# Nanobody substitutions against an acyl carrier protein

A serine near the start of a helix, set between an aspartate and a methionine, was the landmark of this site on the polyketide-8 synthase acyl carrier protein from Myxococcota. In acyl carrier proteins, the serine of this motif typically bears the phosphopantetheine arm.

Target sequence: MSAQSQVLNELLTLAAERFRKERSELDEAADMFDALDIDSMQALSLLSALEEKFGVEIPDYEVQDVRTFAELADVVASRI

Starting nanobody (VHH) sequence: QVQLQESGGGLVQAGGSLRLSCAASGSVSSRAVMGWYRQAPGKQREFVAISGSRGTEYAGSVKGRFTISRDNAKNTVYLQMNSLEPEDTAVYYCNVLNAFREYWGQGTQVTVSA

This is the structural model for those sequences.
């Protein structure tokens, strides 16, 4: 399993648990903010949890345009 | 990028009121978190109020006297400050968290005279 696939799977699991959503209903290509019905503080919290899980630090400019689960997973995986 | 323009500060007597405004320009999501912080001379910047999708939060020292509100159509956040006290004297900063990036205004001075 690729690093991207592992990160994406963990992200979807974490997001579903954290925001009480059905894992099976989260589409990797969907806008995370809409799919999870969250604001920017909640989204930053999710990113922070992912950084801790994988032991990475992501510069602001690499995530400033990120909207989808797949995009976030790509950025995190690139730092592993 | 997001740029912030604060207004509404000034000099007011204790017991008076002021309303601060902060207009955000650029691409700002309706899911952004907007808020206010303040810094008195010689002190650390402290939280005042925030507005997000989970509602509003206030620092204990301003609760009941200050009210945050926002107009998403104008990308503007307001701070209504009532029953002002000399201890509220500070530079007030607008703060916006848009997606994964945080932005700060330059600040507006509020001075409350006894």
């Amino acid at each position: 399993m690729s690093a991207q696939s592992q990160v994406l799977n963990e992200l979807l699991t974490l997001a579903a648990e954290r925001f009480r959503k059905e894992r099976s209903e989260l589409d990797e290509a969907a806008d995370m903010f809409d799919a999870l019905d969250i604001d920017s503080m909640q989204a930053l919290s999710l990113l922070s949890a992912l950084e801790e899980k994988f032991g990475v630090e992501i510069p602001d400019y690499e995530v400033q345009d990120v909207r989808t689960f797949a995009e976030l997973a790509d950025v995190v995986a690139s730092r592993i | 990028q997001v740029q912030l323009q604060e207004s509404g500060g000034g000099l007011v007597q204790a017991g008076g009121s002021l309303r601060l405004s902060c207009a955000a320009s650029g691409s700002v999501s309706s899911r952004a978190v907007m808020g206010w912080y303040r810094q008195a001379p010689g002190k650390q910047r402290e939280f005042v109020a925030i507005s997000g999708s989970r509602g509003t939060e206030y620092a204990g020292s301003v609760k009941g006297r200050f009210t945050i509100s926002r107009d998403n159509a104008k990308n503007t956040v307001y701070l209504q400050m009532n029953s002002l006290e000399p201890e509220d004297t500070a530079v007030y900063y607008c703060n916006v968290l848009n997606a994964f990036r945080e932005y700060w205004g330059q600040g507006t001075q509020v001075t409350v005279s006894a």

All structures and changes in binding described here were computed, and none was measured. Residues were numbered sequentially along each chain, without an antibody numbering scheme. Each variant was built on the running best, initially the starting nanobody, and compared with it.

## G52F + R101D

G52F + R101D was predicted to bind far worse. In the starting binder, Gly52 in CDR2 had grazed target Asp39, and Arg101 in CDR3 had hydrogen-bonded to target Gln64. The variant could not be placed reliably. Crowding by the new ring or repulsion between binder Asp101 and target Asp60 could have been responsible.

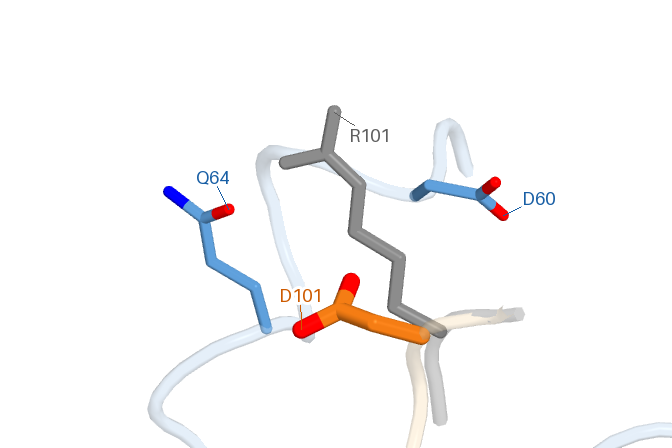
R101D near target Asp60 and Gln64, overlaid on the earlier pose, with the old side chain gray, the new one orange and target residues blue. Throughout, dashed lines are the polar contacts of just the one model drawn; the description keeps to bonds found in a majority of the models.

## R31P + N98I

R31P + N98I sharply decreased predicted affinity. Binder Arg31 in CDR1 had formed salt bridges with target Asp34 and Asp37 and hydrogen bonds to the backbone of Phe33 and Ile38, while its own backbone bonded to Ser40. Binder Asn98 in CDR3 had only brushed that serine. No dependable complex emerged. Proline lacks both the charge and the backbone NH of arginine, a plausible cause, although N98I may have contributed.

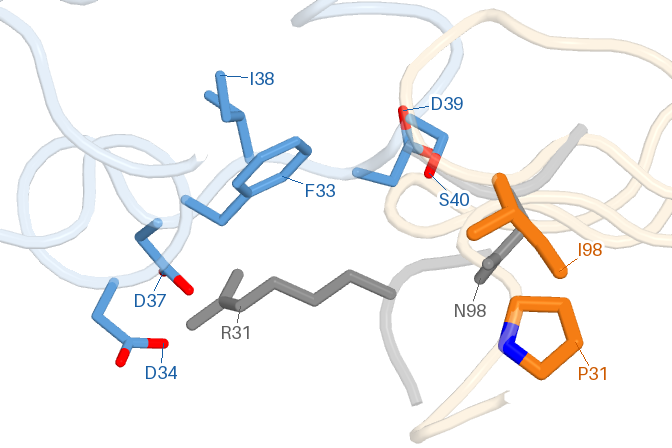
R31P + N98I overlaid on the earlier pose, beside target Phe33, Asp34, Asp37 and Ser40.

## F100N

F100N was predicted to be severely damaging. Binder Phe100 in CDR3 had occupied a hydrophobic pocket lined by target Met32, Phe33, Ala43, Leu44, Leu47, Val63 and Val66. With asparagine, the binding mode became uncertain. A small polar amide probably could neither fill this space nor repay the cost of shedding its water.

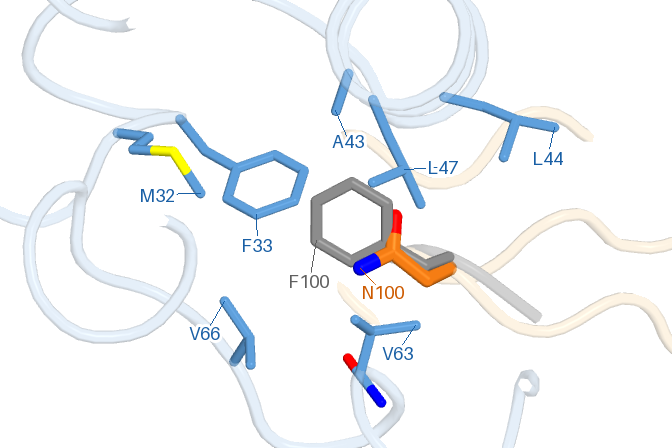
F100N overlaid on the earlier pose, among target Met32, Phe33, Leu47 and Val63.

## R31G

With R31G, the modelled interaction got weaker. Glycine removed the binder side chain that had paired with target Asp34 and Asp37 and lain against Phe33, and the nanobody had no reliable placement. Made alone, this substitution suggested that the long, positive arginine mattered at this acidic patch.

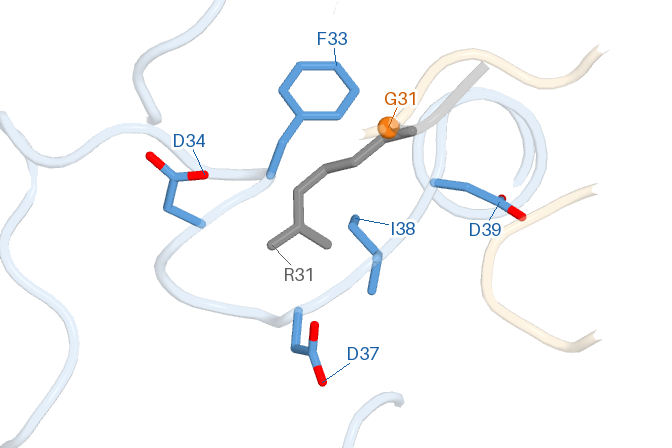
R31G beside target Phe33, Asp34, Asp37 and Ile38.

## V33I + F100I

The V33I + F100I variant was predicted to bind much worse. Binder Val33 in CDR1 had rested against target Asp39 and Met41, while Phe100 filled the pocket. The new contacts could not be trusted. Isoleucine is hydrophobic but shorter than phenylalanine and branched near the backbone, so a poor pocket fit was plausible, though inseparable here from the effect of V33I.

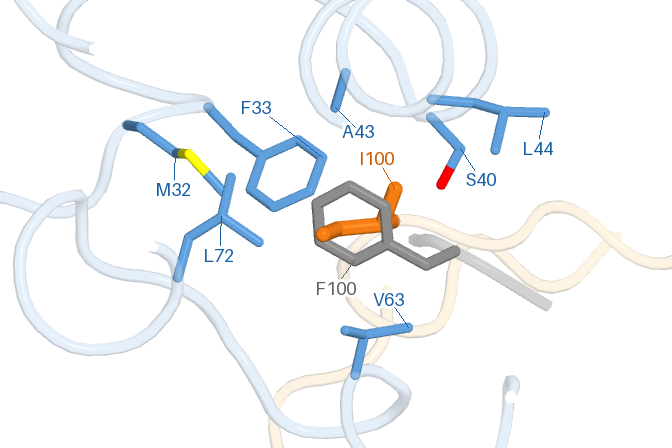
F100I among target Met32, Phe33, Ala43 and Val63.

## V33I + F100M

Predicted affinity decreased steeply with V33I + F100M, and again no convincing complex formed. Flexible methionine can often adapt to a hydrophobic cavity, but it lacks the broad, rigid face of binder Phe100. Extra bulk from binder Ile33 against target Asp39 and Met41 remained another possible cause.

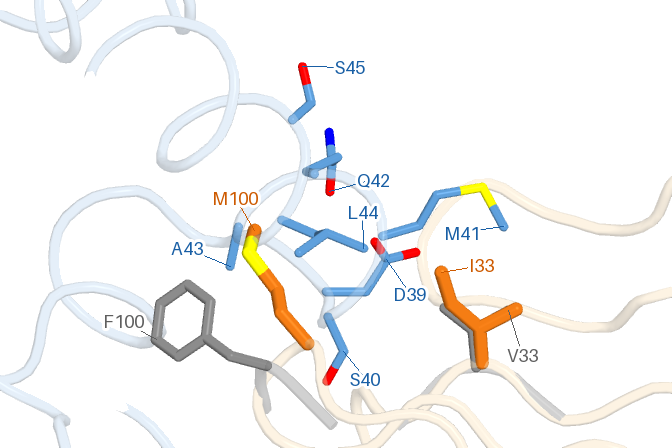
V33I + F100M overlaid on the earlier pose, near target Asp39, Met41, Ala43 and Leu44.

## R101V

R101V was predicted to bind better and became the running best. Binder Arg101 had hydrogen-bonded to target Gln64, whereas valine packed against both Asp60 and Gln64. A compact side chain may have fitted this surface at less cost than immobilizing an arginine. The gain came despite lost contacts between binder Ile50 and target Met41, and between binder Phe100 and target Leu44.

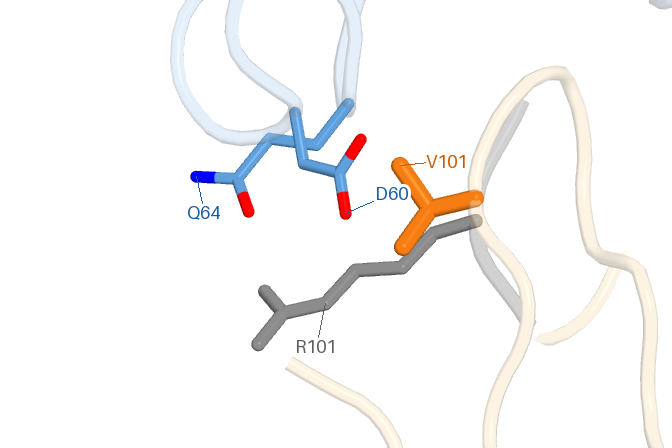
R101V beside target Asp60 and Gln64.

## A99Y

A99Y was predicted to be advantageous and joined R101V in the running best. Binder Ala99 in CDR3 had touched target Phe33 and made a backbone hydrogen bond to Ser40. Tyrosine kept these contacts and also reached target Arg67, while binder Ile50 regained its contact with Met41. The ring probably helped by covering surface beyond the reach of a methyl group.

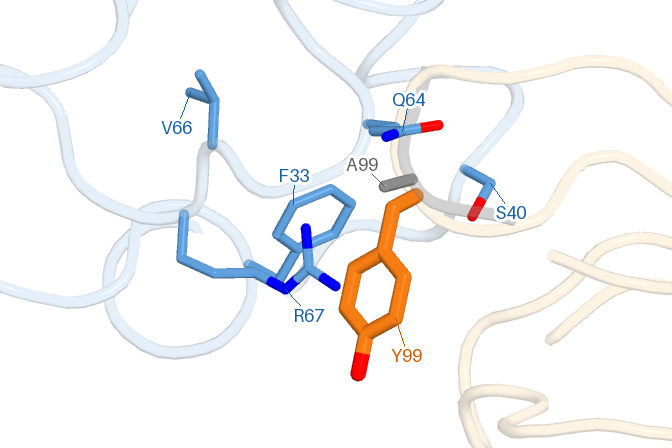
A99Y with target Phe33, Ser40 and Arg67.

## R54D + F100P

R54D + F100P made the modelled interaction far weaker. In CDR2, binder Asp54 hydrogen-bonded to target Gln42, where arginine had packed. Binder Pro100 lay against target Asp60, Val63 and Gln64, leaving most of the pocket, in which phenylalanine had by then also reached Leu72. Binder Tyr99 lost target Arg67, and Val101 lost its packing. Proline seemed to have disturbed the neighboring loop, although the added negative charge on an acidic target may also have hurt.

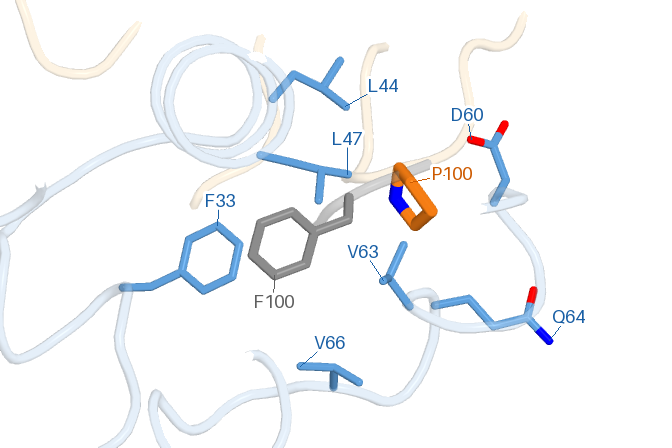
F100P with target Phe33, Leu47, Asp60, Val63 and Gln64.

## F100E

F100E was predicted to be highly damaging. The binder lost the ring that had contacted target Met32, Phe33, Leu47 and their neighbors, and no credible arrangement replaced the old one. Burying a carboxylate among nonpolar side chains was probably too costly.

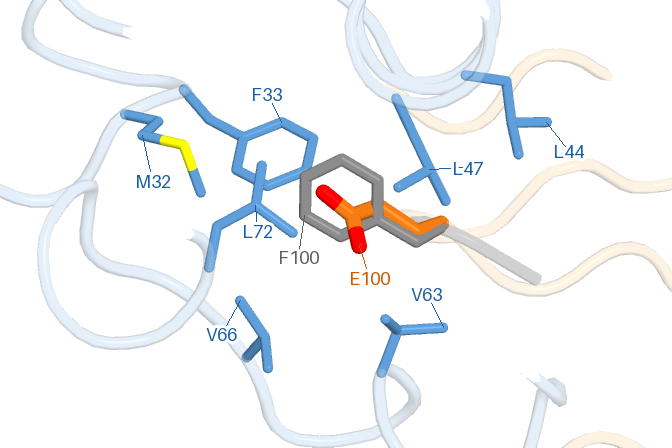
F100E overlaid on the earlier pose, among target Met32, Phe33, Leu47 and Leu72.

## Y99F + V101I

Y99F + V101I decreased predicted affinity. Binder Phe99 retained tyrosine's contacts with target Phe33, Ser40 and Arg67, and Ile101 retained valine's with Asp60 and Gln64. These unchanged partners did not explain the result. Binder Phe100 did lose target Leu72, perhaps because one of the substitutions shifted its seating.

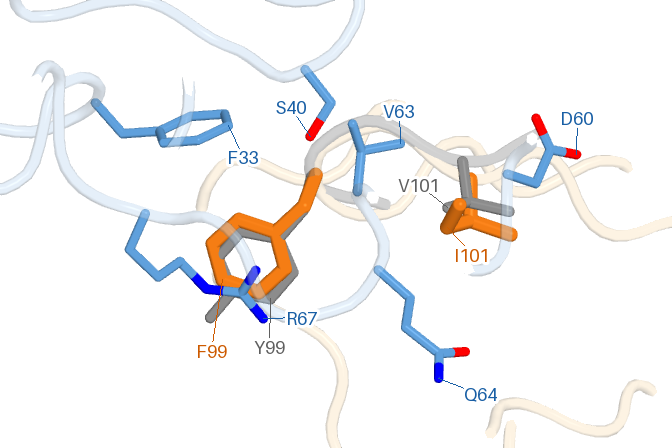
Y99F + V101I beside target Phe33, Asp60, Gln64 and Arg67.

## V101N

The V101N variant was predicted to bind worse. Binder Asn101 still lay against target Gln64 but exchanged valine's packing on Asp60 for a hydrogen bond to that residue's backbone. Such a bond competes with water, and it apparently did not make up for the nonpolar contact.

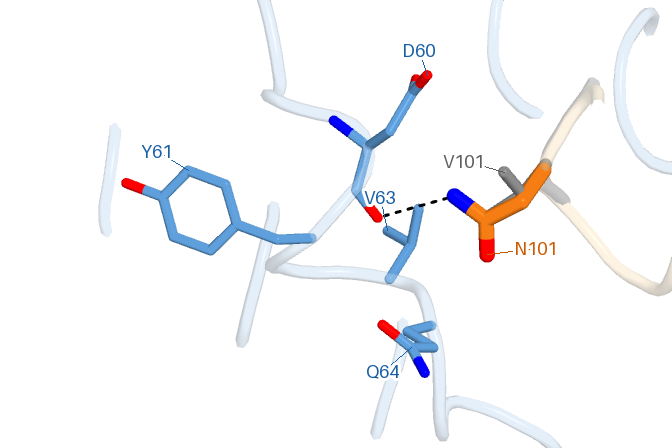
V101N near target Asp60, Tyr61 and Gln64.

## R54K + Y99L

The modelled interaction got weaker with R54K + Y99L. Binder Lys54 hydrogen-bonded to the backbone of target Asp37, replacing arginine's contact with Gln42. Binder Leu99 kept the same partners as tyrosine. An aromatic face may have suited target Phe33 and Arg67 better, but the pair did not isolate that effect.

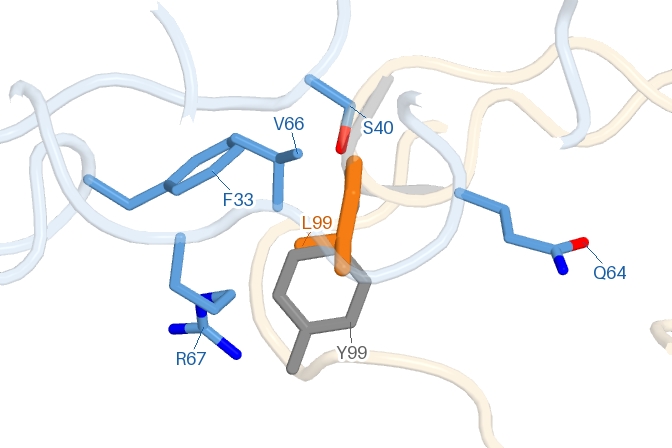
Y99L with target Phe33, Ser40 and Arg67.

## R54I + V101W

R54I + V101W was predicted to bind far worse. Binder Ile54 stayed against target Gln42, and Trp101 added target Tyr61 to valine's contacts with Asp60 and Gln64. Meanwhile, binder Phe100 regained target Leu44 and lost Leu72. The bulky indole may have displaced its neighbor in the pocket, though losing the charge of binder Arg54 could also have mattered.

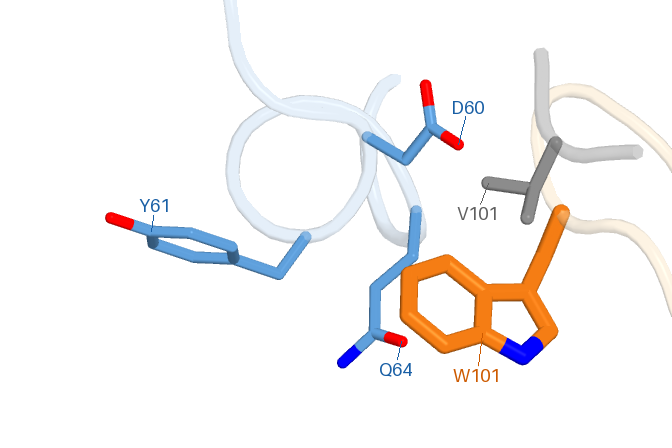
V101W against target Asp60, Tyr61 and Gln64.

## G52K + L97F

G52K + L97F increased predicted affinity, and both substitutions entered the running best. Binder Phe97 in CDR3 packed against target Ser40, Met41 and Leu44, as leucine had, but without the backbone hydrogen bond to Ser40. Binder Lys52 only skimmed target Asp39, like glycine before it, and also Met41.

Elsewhere in CDR2, Ile50 lost target Met41, Ser53 lost its hydrogen bond to target Asp39, and Arg54 moved from target Gln42 to a salt bridge with Asp37. Broader packing by the ring, added positive charge near the aspartates or this rearrangement could each have helped. Neither substitution could be credited alone.

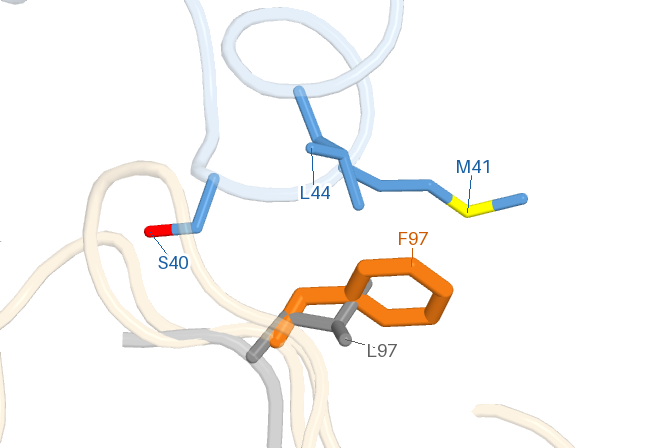
L97F against target Ser40, Met41 and Leu44.

## R54F + F100Y

R54F + F100Y was predicted to be strongly damaging. Binder Phe54 made only glancing contact with target Asp37, ending the salt bridge. Binder Tyr100 kept most pocket contacts and hydrogen-bonded to the backbone of target Val66, but no longer reached Leu72. Binder Tyr99 gained a hydrogen bond to target Arg67. The lost charge pair, the burial of a hydroxyl or both presumably outweighed the new bonds.

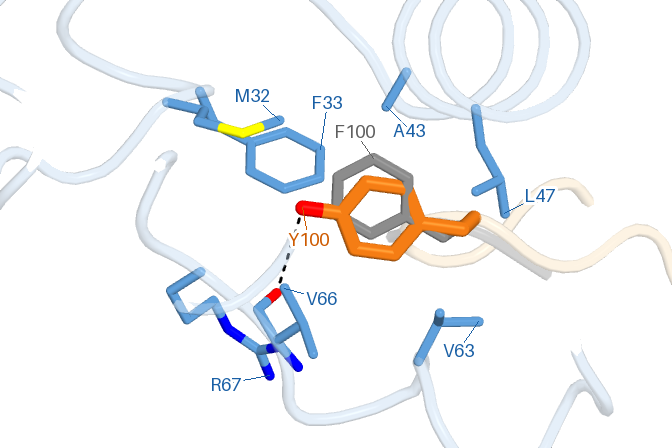
F100Y among target Met32, Phe33, Leu47 and Val66.

## N98G + F100L

With N98G + F100L, predicted affinity decreased greatly. Binder Asn98 had scarcely met target Ser40, while Phe100 had spanned the pocket, and the variant's position was unresolved. Leucine may have underfilled the cavity, and glycine may have loosened the loop that presented it.

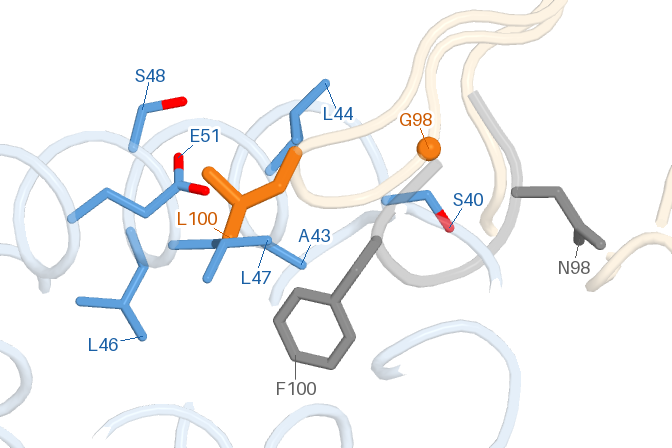
N98G + F100L overlaid on the earlier pose, near target Ser40, Ala43, Leu44 and Leu47.

## F100I

F100I alone was predicted to bind worse. Binder Ile100 held on to target Ala43, Val63 and Val66 but lost Met32, Phe33, Leu47 and Leu72. Hydrophobicity therefore seemed insufficient without the reach and shape of the phenyl ring.

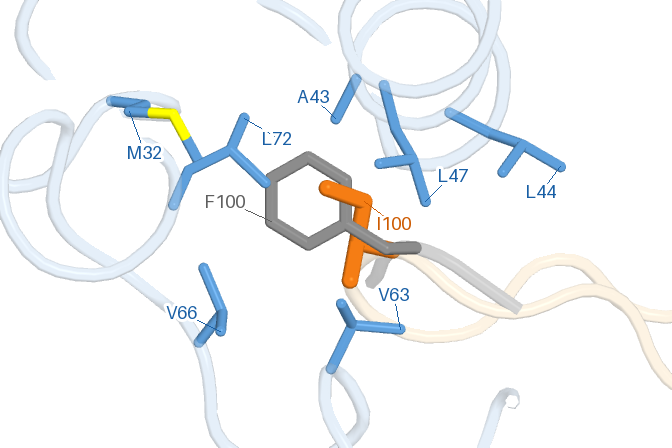
F100I with target Met32, Ala43, Leu47, Val63, Val66 and Leu72.

## G52K + L97F + A99Y + R101V

The overall best design carried G52K + L97F + A99Y + R101V. It was predicted to bind far better than the starting nanobody, with a confidently modelled interface.

Final sequence: QVQLQESGGGLVQAGGSLRLSCAASGSVSSRAVMGWYRQAPGKQREFVAISKSRGTEYAGSVKGRFTISRDNAKNTVYLQMNSLEPEDTAVYYCNVFNYFVEYWGQGTQVTVSA

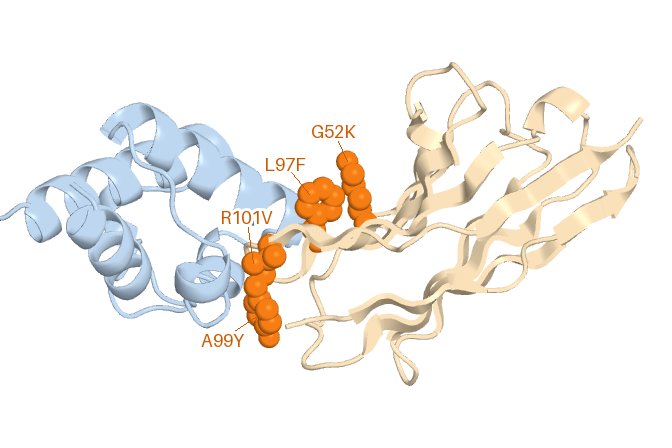
The whole final complex, with the target pale blue, the binder pale orange and the side chains that differ from the start as orange spheres.

## What the predictions favored

The predictions favored phenylalanine at binder position 100, seated in the target's hydrophobic pocket, and arginine at position 31, paired with target Asp34 and Asp37. Every variant that replaced either lost predicted affinity, including those with no other substitution.

Around these anchors, the models preferred a compact valine at 101 against target Asp60 and Gln64, and a tyrosine at 99 across target Phe33 and Arg67. The backbone at binder positions 31 and 99 held target Ser40, and binder Val33 covered Asp39 and Met41. Binder Phe97 and Lys52 were favored as a pair. Binder Arg54 supplied a salt bridge to target Asp37, although it was never changed alone.

The predictions argued against polar, charged or smaller side chains at 100, against removing Arg31 and against asparagine in place of Val101. With less certainty, because the evidence came from paired substitutions, they also discouraged extra bulk in place of Val101 and proline at either anchor.